The target was 4a-hydroxytetrahydrobiopterin dehydratase from Malassezia.

Target sequence: MLLRLRSGWTLAPQPPADDRVQDTLPDALHKVYRFKNFRTAAAFVQQIGNESETQKHHPAILLEWGSVAVWWWSHALEGLHENDYIMAARTDKLAEHAEGYTP

Starting minibinder sequence: EEEEEEEELSEEDLKIFRKILRKAEEKVENGEFTMSAVIKLLRLLAEKNIRVRILIYPDGFFELEFDEKNARKVIKVFRRLFKELRIRR

Predicted structure:
């Protein structure tokens, strides 16, 4: 199985789960994808959601206007595992075929 | 942009919206509201051309932000979603 990550992935804190929690959350694989408009960005989020259900591994996703930010991590491990890198690569592949994606 | 223009939110509309959000939170805690449900919510919002800012967590918890003028449309979307979740298999 060939695993390929595109540029733009960083290690970044997970989004906070509680509005009063401090920023000491473990790191996740993080990338922001940009789209021409809200409609194409929302369609991309739906594709990520469908893939997440198929693979039984779910990210955090922030959709705002024409951007989609994604965080992958393994909740049970409180950090990163091989499957997080696999899902990051799958997310990149979805974006490459997504309408309106502006790399 | 939405063609039909806004109605101002009344205090009654705000109470209804707060109840809907509280119900959604309860369903997340009970495992009835997963990421699949949030994706259906987003699909329904997009079908009605309702622009949102949404943060989705792996367990289906979410934070939703939208223009106040769309509040009644958003309420209708949630009501439809809750019906679909109970009926759908």
């Amino acid at each position: 199985m060939l695993l390929r990550l595109r540029s733009g992935w960083t290690l970044a804190p997970q989004p906070p789960a509680d509005d009063r929690v401090q920023d000491t959350l473990p790191d996740a694989l993080h990338k922001v994808y940009r789209f021409k408009n809200f409609r194409t960005a929302a369609a991309f989020v739906q594709q990520i959601g469908n893939e997440s259900e198929t693979q039984k591994h779910h990210p955090a996703i922030l959709l705002e206007w024409g951007s989609v930010a994604v965080w992958w991590w393994s909740h049970a491990l409180e950090g990163l595992h091989e499957n997080d890198y696999i899902m990051a690569a799958r997310t990149d592949k979805l974006a490459e075929h997504a309408e309106g994606y502006t790399p | 942009e939405e063609e039909e223009e806004e109605e101002e939110l009344s205090e009654e509309d705000l109470k209804i919206f707060r109840k809907i959000l509280r119900k959604a939170e309860e369903k997340v805690e009970n495992g009835e509201f997963t990421m699949s449900a949030v994706i259906k919510l987003l699909r329904l919002l997009a079908e009605k051309n309702i622009r949102v800012r949404i943060l989705i967590y792996p367990d289906g918890f979410f934070e939703l932000e939208f223009d106040e003028k769309n509040a009644r449309k958003v309420i209708k979307v949630f009501r439809r979603l809750f019906k679909e979740l109970r009926i759908r298999r």

All structures and outcomes described here came from computational prediction, not from experiment.

## Step 1: M35F, Y57F

With M35F and Y57F, predicted binding to the target moved upward. In the binder's second helix, F35 retained the methionine's contacts with target H58 and P59 and also reached G49, S52 and I61, suggesting that the ring covered this patch more fully. On the binder's first strand, F57 still lay against target P15 and A17 but lacked the tyrosine's hydrogen bond to the P16 backbone. Both edits were carried forward, their separate contributions unknown.

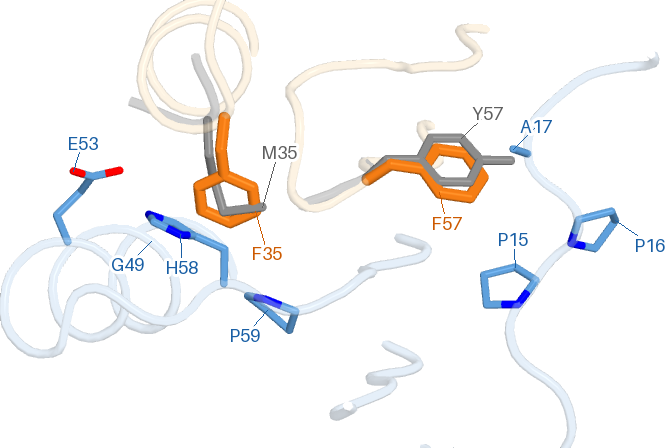
Binder edits M35F and Y57F near target P15, A17, H58 and P59, with old side chains gray, new ones orange and target residues blue. Each close-up shows one of several predicted models, with close polar atoms joined by dashes; a bond that most other predictions lack is treated as absent in the text.

## Step 2: I39L, R51E, E63R, N70F

The sequence containing I39L, R51E, E63R and N70F was predicted to bind more tightly. On the binder's second strand, E63 had only grazed target A17, whereas R63 hydrogen-bonded to its backbone and formed a salt bridge with target D19. A positive charge plausibly suited this acidic loop. Binder L39 stayed against target G49 and gained a backbone hydrogen bond with Q46. Binder loop residue E51 remained on target F38 and hydrogen-bonded to W65, while position 70 stayed outside the interface. All four edits entered the running best.

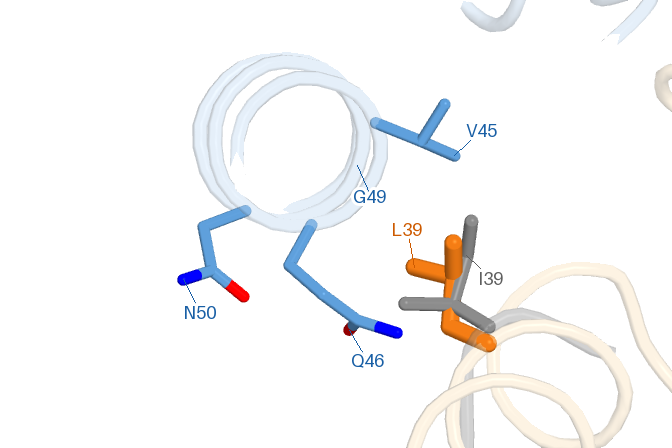
Binder edit I39L beside target V45, Q46, G49 and N50.

## Step 3: L42D, R43Q, I56F

Relative to the running best, L42D, R43Q and I56F seemed to disfavor predicted complex formation. Binder helix residue 42 exchanged nonpolar contacts with target V45 and L63 for a hydrogen bond to Q46. Placing a carboxylate by that hydrophobic surface may have cost more than binder Q43 gained against target Q46, or binder F56 against V45 and I61. The edits were discarded.

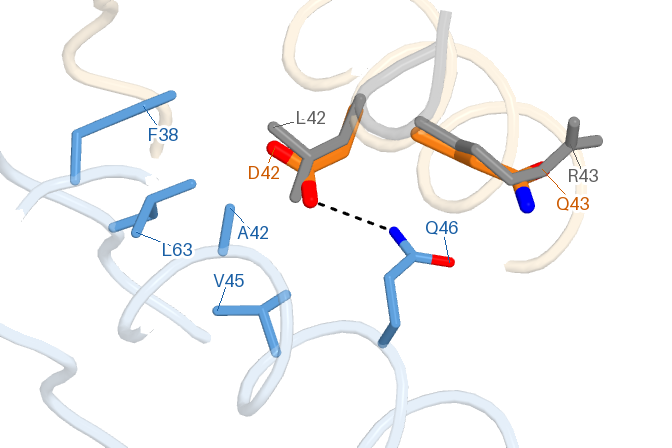
Binder edits L42D and R43Q near target V45, Q46 and L63.

## Step 4: L39G, I50A, E51V, I56L

For L39G, I50A, E51V and I56L, the predicted direction of binding was steeply downward. Binder G39 lost the leucine's contacts with target Q46 and G49 almost entirely, and glycine may also have loosened the helix. Binder V51 replaced the hydrogen bond to target W65 with nonpolar contact, A50 remained marginal to F38, and L56 added side-chain contact with I61. None was kept.

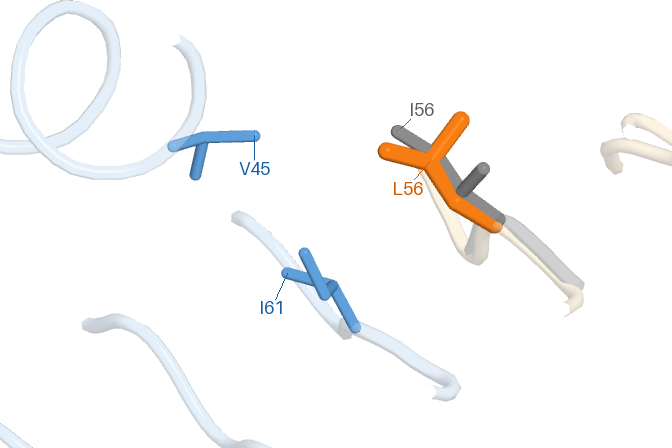
Binder edit I56L beside target V45 and I61.

## Step 5: E25Q, E65P, D67P

The sequence carrying E25Q, E65P and D67P bound more tightly in the prediction. None of these binder positions, in the first helix and a loop, contacted the target steadily before or after, and small shifts elsewhere did not explain the gain. The prolines may have stiffened the loop, or the removal of negative charge may have helped. This design became the running best.

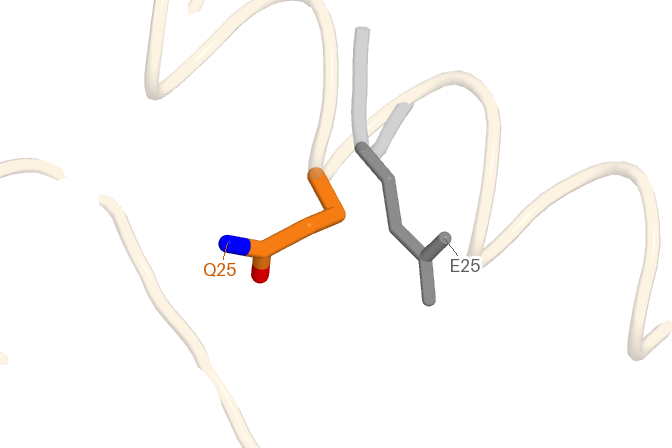
Binder edit E25Q, with no target residue close enough to be drawn.

## Step 6: S36A, I50Q

Compared with the running best, S36A and I50Q were predicted to disfavor the complex strongly. Before and after, binder position 36 only brushed target E53, and position 50 only brushed F38. Binder R53 lost contact with target L62, but the contacts hardly accounted for so large a decline. Both edits were dropped.

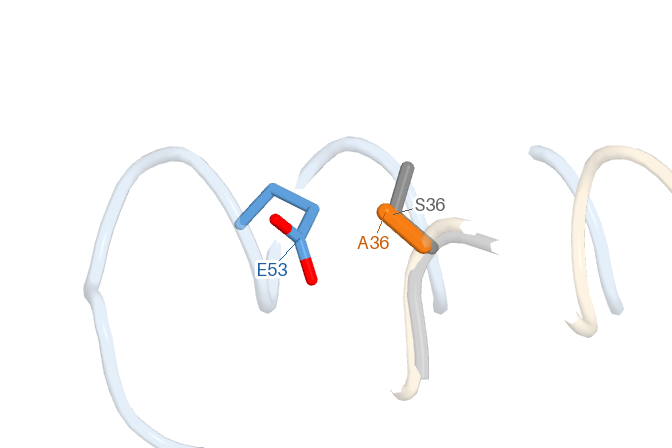
Binder edit S36A beside target E53.

## Step 7: E8G, A46V

With E8G and A46V, predicted binding moved in no clear direction. Binder position 8 remained away from the target. Binder V46, unlike the alanine, made a backbone hydrogen bond with target R39, which binder N49 also engaged, while binder R43 lost its packing against target Q46. These changes brought no net benefit, and the running best stood.

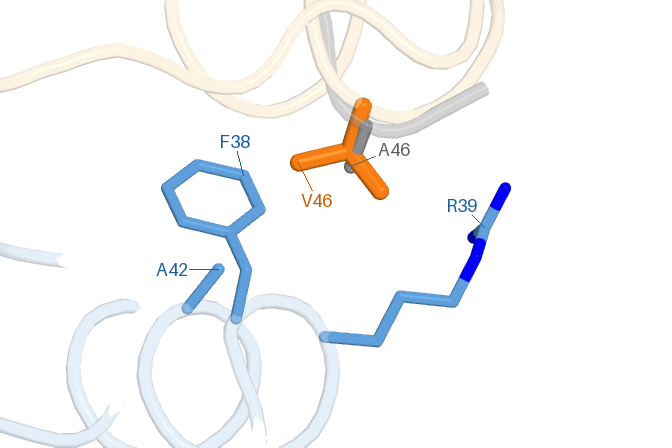
Binder edit A46V near target F38, R39 and A42.

## Step 8: L39P, L55F, I56V, F57W

The sequence containing L39P, L55F, I56V and F57W was predicted to bind far more loosely. On the binder strand, F55 spread from target L62 to P15, I61 and W71, W57 added a hydrogen bond to the P15 backbone, and V56 preserved the pairing with I61. Binder P39, however, lost the hydrogen bond with target Q46 and the contact with G49. Proline lacks an amide hydrogen and may have distorted the helix. The set was rejected.

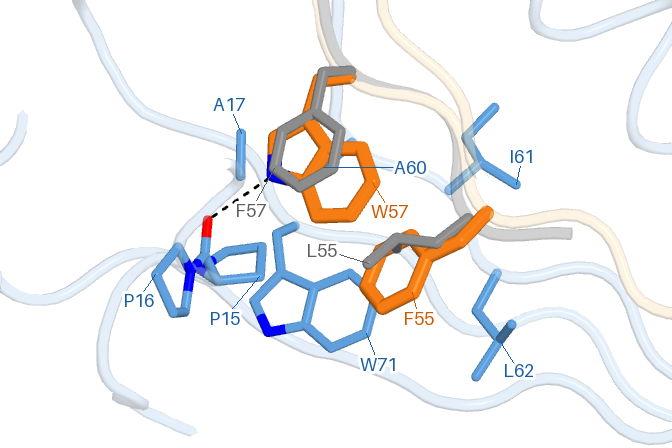
Binder edits F57W and L55F near target P15, A17, L62 and W71.

## Step 9: I54M, E84A

Relative to the running best, I54M and E84A appeared to disfavor the modelled complex sharply. Binder M54 kept its backbone pairing with target L63 but lost the isoleucine's side-chain contact. A flexible, unbranched residue may have fitted this strand position poorly, although an indirect effect of E84A, outside the interface in the third helix, could not be excluded. Neither was retained.

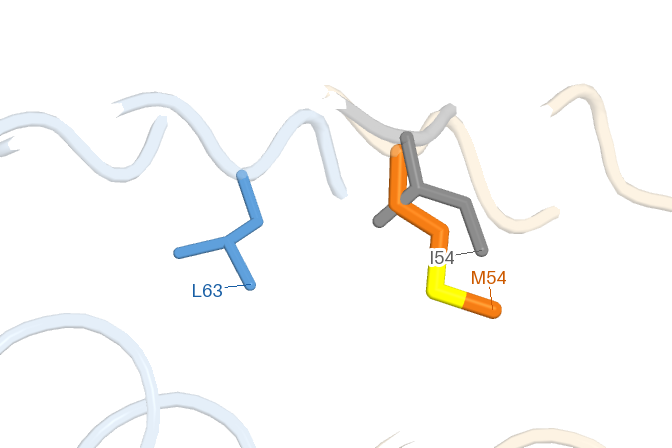
Binder edit I54M beside target L63.

## Step 10: F35W, L39V, E51A, R63Y

Under F35W, L39V, E51A and R63Y, predicted binding fell steeply. Binder Y63 lost the arginine's bonds to target A17 and D19, and V39 lost the contact with G49 and the hydrogen bond with Q46. These losses plausibly outweighed the wider reach of binder W35, which added target G49 and E53. Binder A51 still touched target F38. The running best was unchanged.

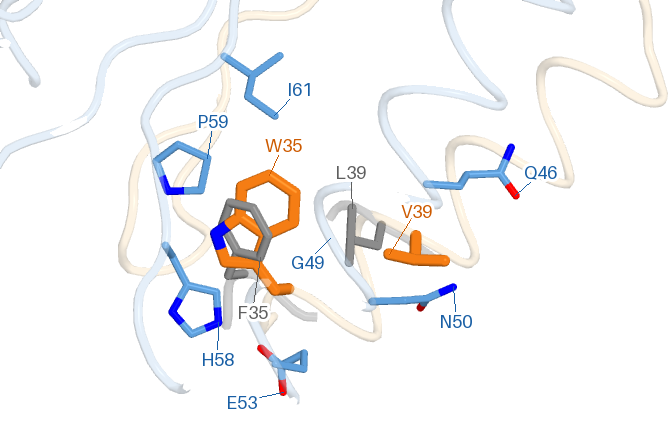
Binder edits F35W and L39V near target Q46, G49, E53 and H58.

## Step 11: L39F, I50V

The sequence with L39F and I50V was computed to bind much more loosely. Binder F39 preserved the leucine's interactions and added packing against target V45 and Q46, while V50, like isoleucine, scarcely met F38. The contacts did not explain the decline. The ring may have crowded the target helix, or I50 may have supported the binder's own fold. Both edits were set aside.

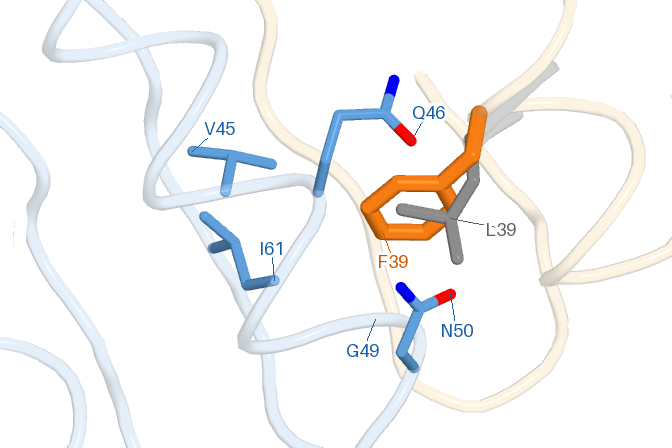
Binder edit L39F beside target V45, Q46 and G49.

## Step 12: L42F, I50F, E51R

Against the running best, L42F, I50F and E51R were predicted to hinder complex formation severely. Binder F42 lost the leucine's contact with target L63, R51 shifted from target F38 to W65, and F50 remained peripheral. Binder I54 also lost its packing with target L63, and binder L39 and R43 their hydrogen bonds with Q46, suggesting that added bulk had unseated the interface. None was carried forward.

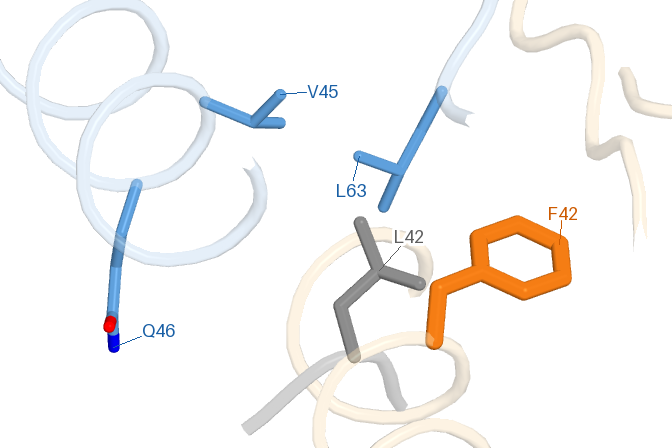
Binder edit L42F near target V45, Q46 and L63.

## Step 13: F35T, L39Y, E51Y, V52S

For F35T, L39Y, E51Y and V52S, the predicted shift in binding was downward and large. Binder T35 hydrogen-bonded to target E53 but left H58, P59 and I61, probably a poor exchange for the ring's coverage. Binder Y39 reached target V45 but lost the hydrogen bond with Q46, Y51 added contact with W65, and S52 stayed marginal. The edits were discarded.

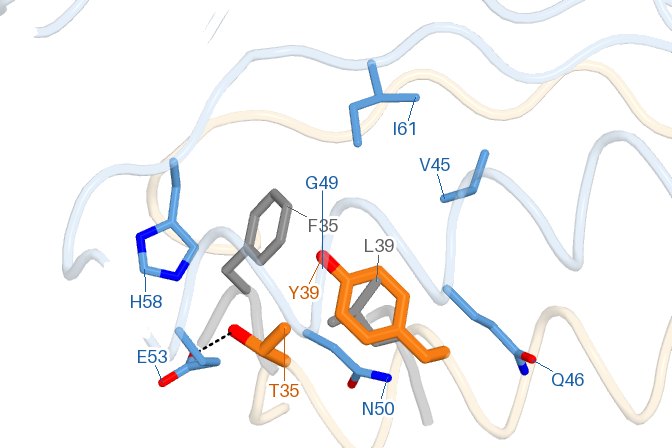
Binder edits L39Y and F35T near target V45, Q46, E53 and H58.

## Step 14: L39Y, I54L, P58H

The sequence containing L39Y, I54L and P58H was expected to bind far less tightly. In the binder loop, P58 had nestled against target H58, P59, A60 and W73. The histidine gained hydrogen bonds with target P59 and H75 but left A60 and W73, which seemed better matched to a compact, rigid ring. Binder L54 lost side-chain contact with target L63, and Y39 again lacked the hydrogen bond with Q46. None was kept.

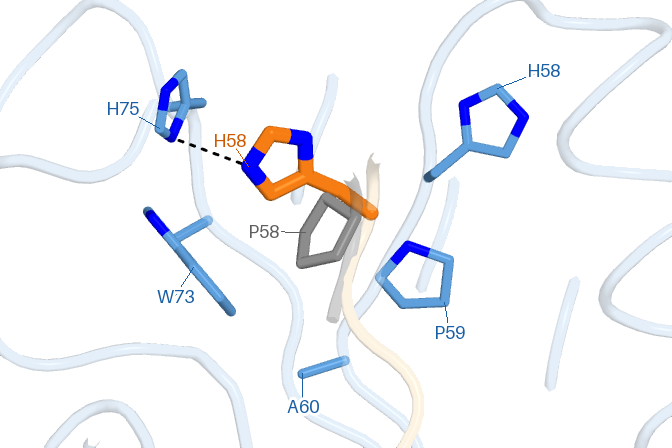
Binder edit P58H near target H58, P59, W73 and H75.

## Step 15: F35L, R43S, L55Y, R63N

Relative to the running best, F35L, R43S, L55Y and R63N seemed to disfavor the predicted complex heavily. Binder L35 moved from target H58, P59 and I61 to G49 and E53. Binder S43 and N63 were apparently too short to maintain the arginines' bonds, to target Q46 and to A17 and D19 respectively. Binder Y55 added contact with target P15, but the set was rejected.

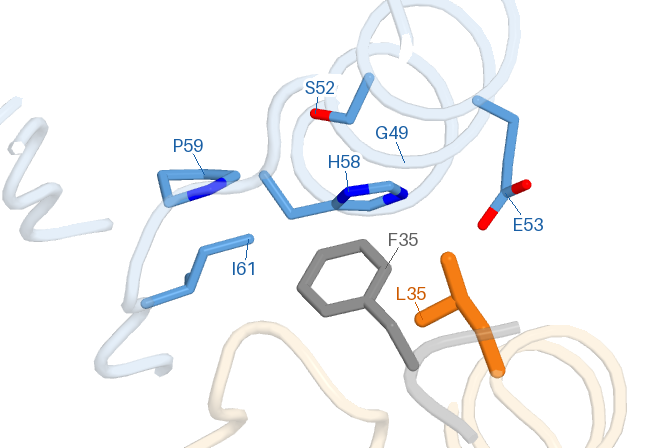
Binder edit F35L near target G49, E53, H58, P59 and I61.

## Step 16: L42Y, I54V, L55M, P58A

With L42Y, I54V, L55M and P58A, predicted binding dropped sharply. Binder V54 lost side-chain contact with target L63, despite sharing isoleucine's branching, and A58 retained only target H58. These smaller residues probably left gaps that were not offset by binder Y42 reaching target V45 or M55 reaching P15 and W71. The running best remained.

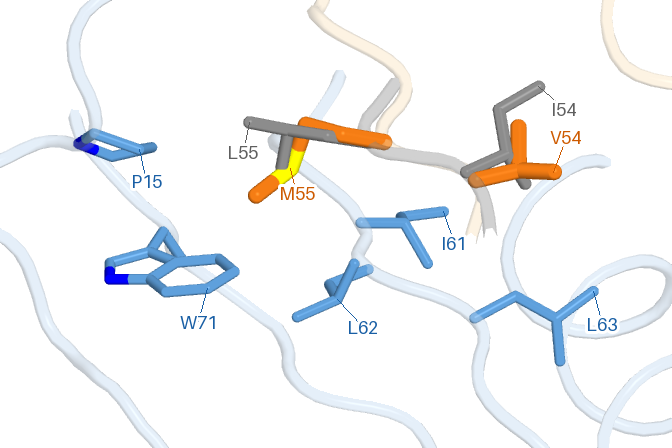
Binder edits L55M and I54V near target P15, L62, L63 and W71.

## Step 17: L42H, E51F, L55F, I56F

The sequence carrying L42H, E51F, L55F and I56F bound much more loosely in the prediction. Binder H42 lost target L63, F51 lost target F38, and the hydrogen bonds with target Q46 disappeared. Binder F55 again reached target P15, I61 and W71, and F56 reached V45 and I61, so the enlarged strand may have gained contact at the helix's expense. The edits were not adopted.

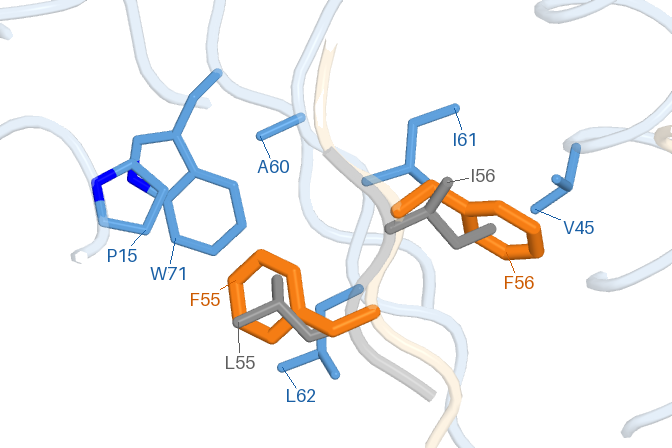
Binder edits L55F and I56F near target P15, V45, I61, L62 and W71.

## Final design and target preferences

The overall best was the design from step 5, combining E25Q, M35F, I39L, R51E, Y57F, E63R, E65P, D67P and N70F. Its predicted binding was far better than that of the start, and its interface was modelled with confidence.

Final sequence: EEEEEEEELSEEDLKIFRKILRKAQEKVENGEFTFSAVLKLLRLLAEKNIEVRILIFPDGFFRLPFPEKFARKVIKVFRRLFKELRIRR

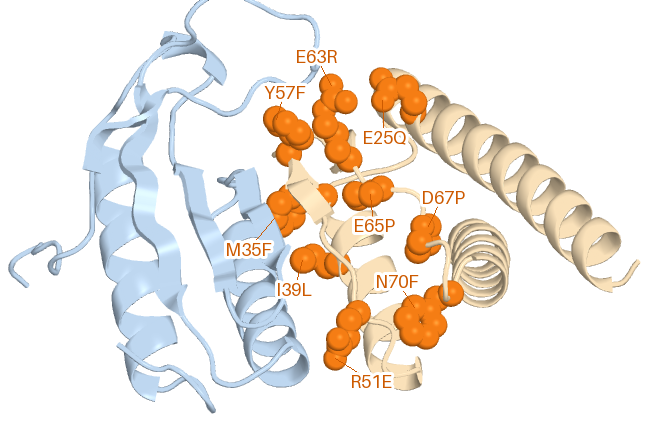
The final complex, with the target pale blue, the binder pale orange and side chains that differ from the start as orange spheres.

The predictions favored a binder strand whose I54 and I56 paired through their backbones with target L63 and I61. Isoleucine suited position 54, where methionine, leucine and valine all lost side-chain contact. Along this strand and the following loop, the favored arrangement placed binder L55 on target L62, R53 in a salt bridge with E64, F57 against P15 to A17, and a compact P58 against H58 to A60 and W73.

On the binder helix, the predictions favored phenylalanine at 35 over target H58, P59 and I61, and medium-sized leucines at 39 and 42 against target G49 and L63. Long arginines at binder 43 and 63 reached target Q46 and the acidic loop around D19, and binder E51 rested on target F38.

The predictions argued against glycine, proline or aromatics at binder 39, charged or bulky residues at 42, and replacing I50 despite its slight contact. Larger residues at 55 and 56 touched more of the target but appeared only in designs that fared worse. Because every step combined edits, all these preferences remained inferences from groups of changes.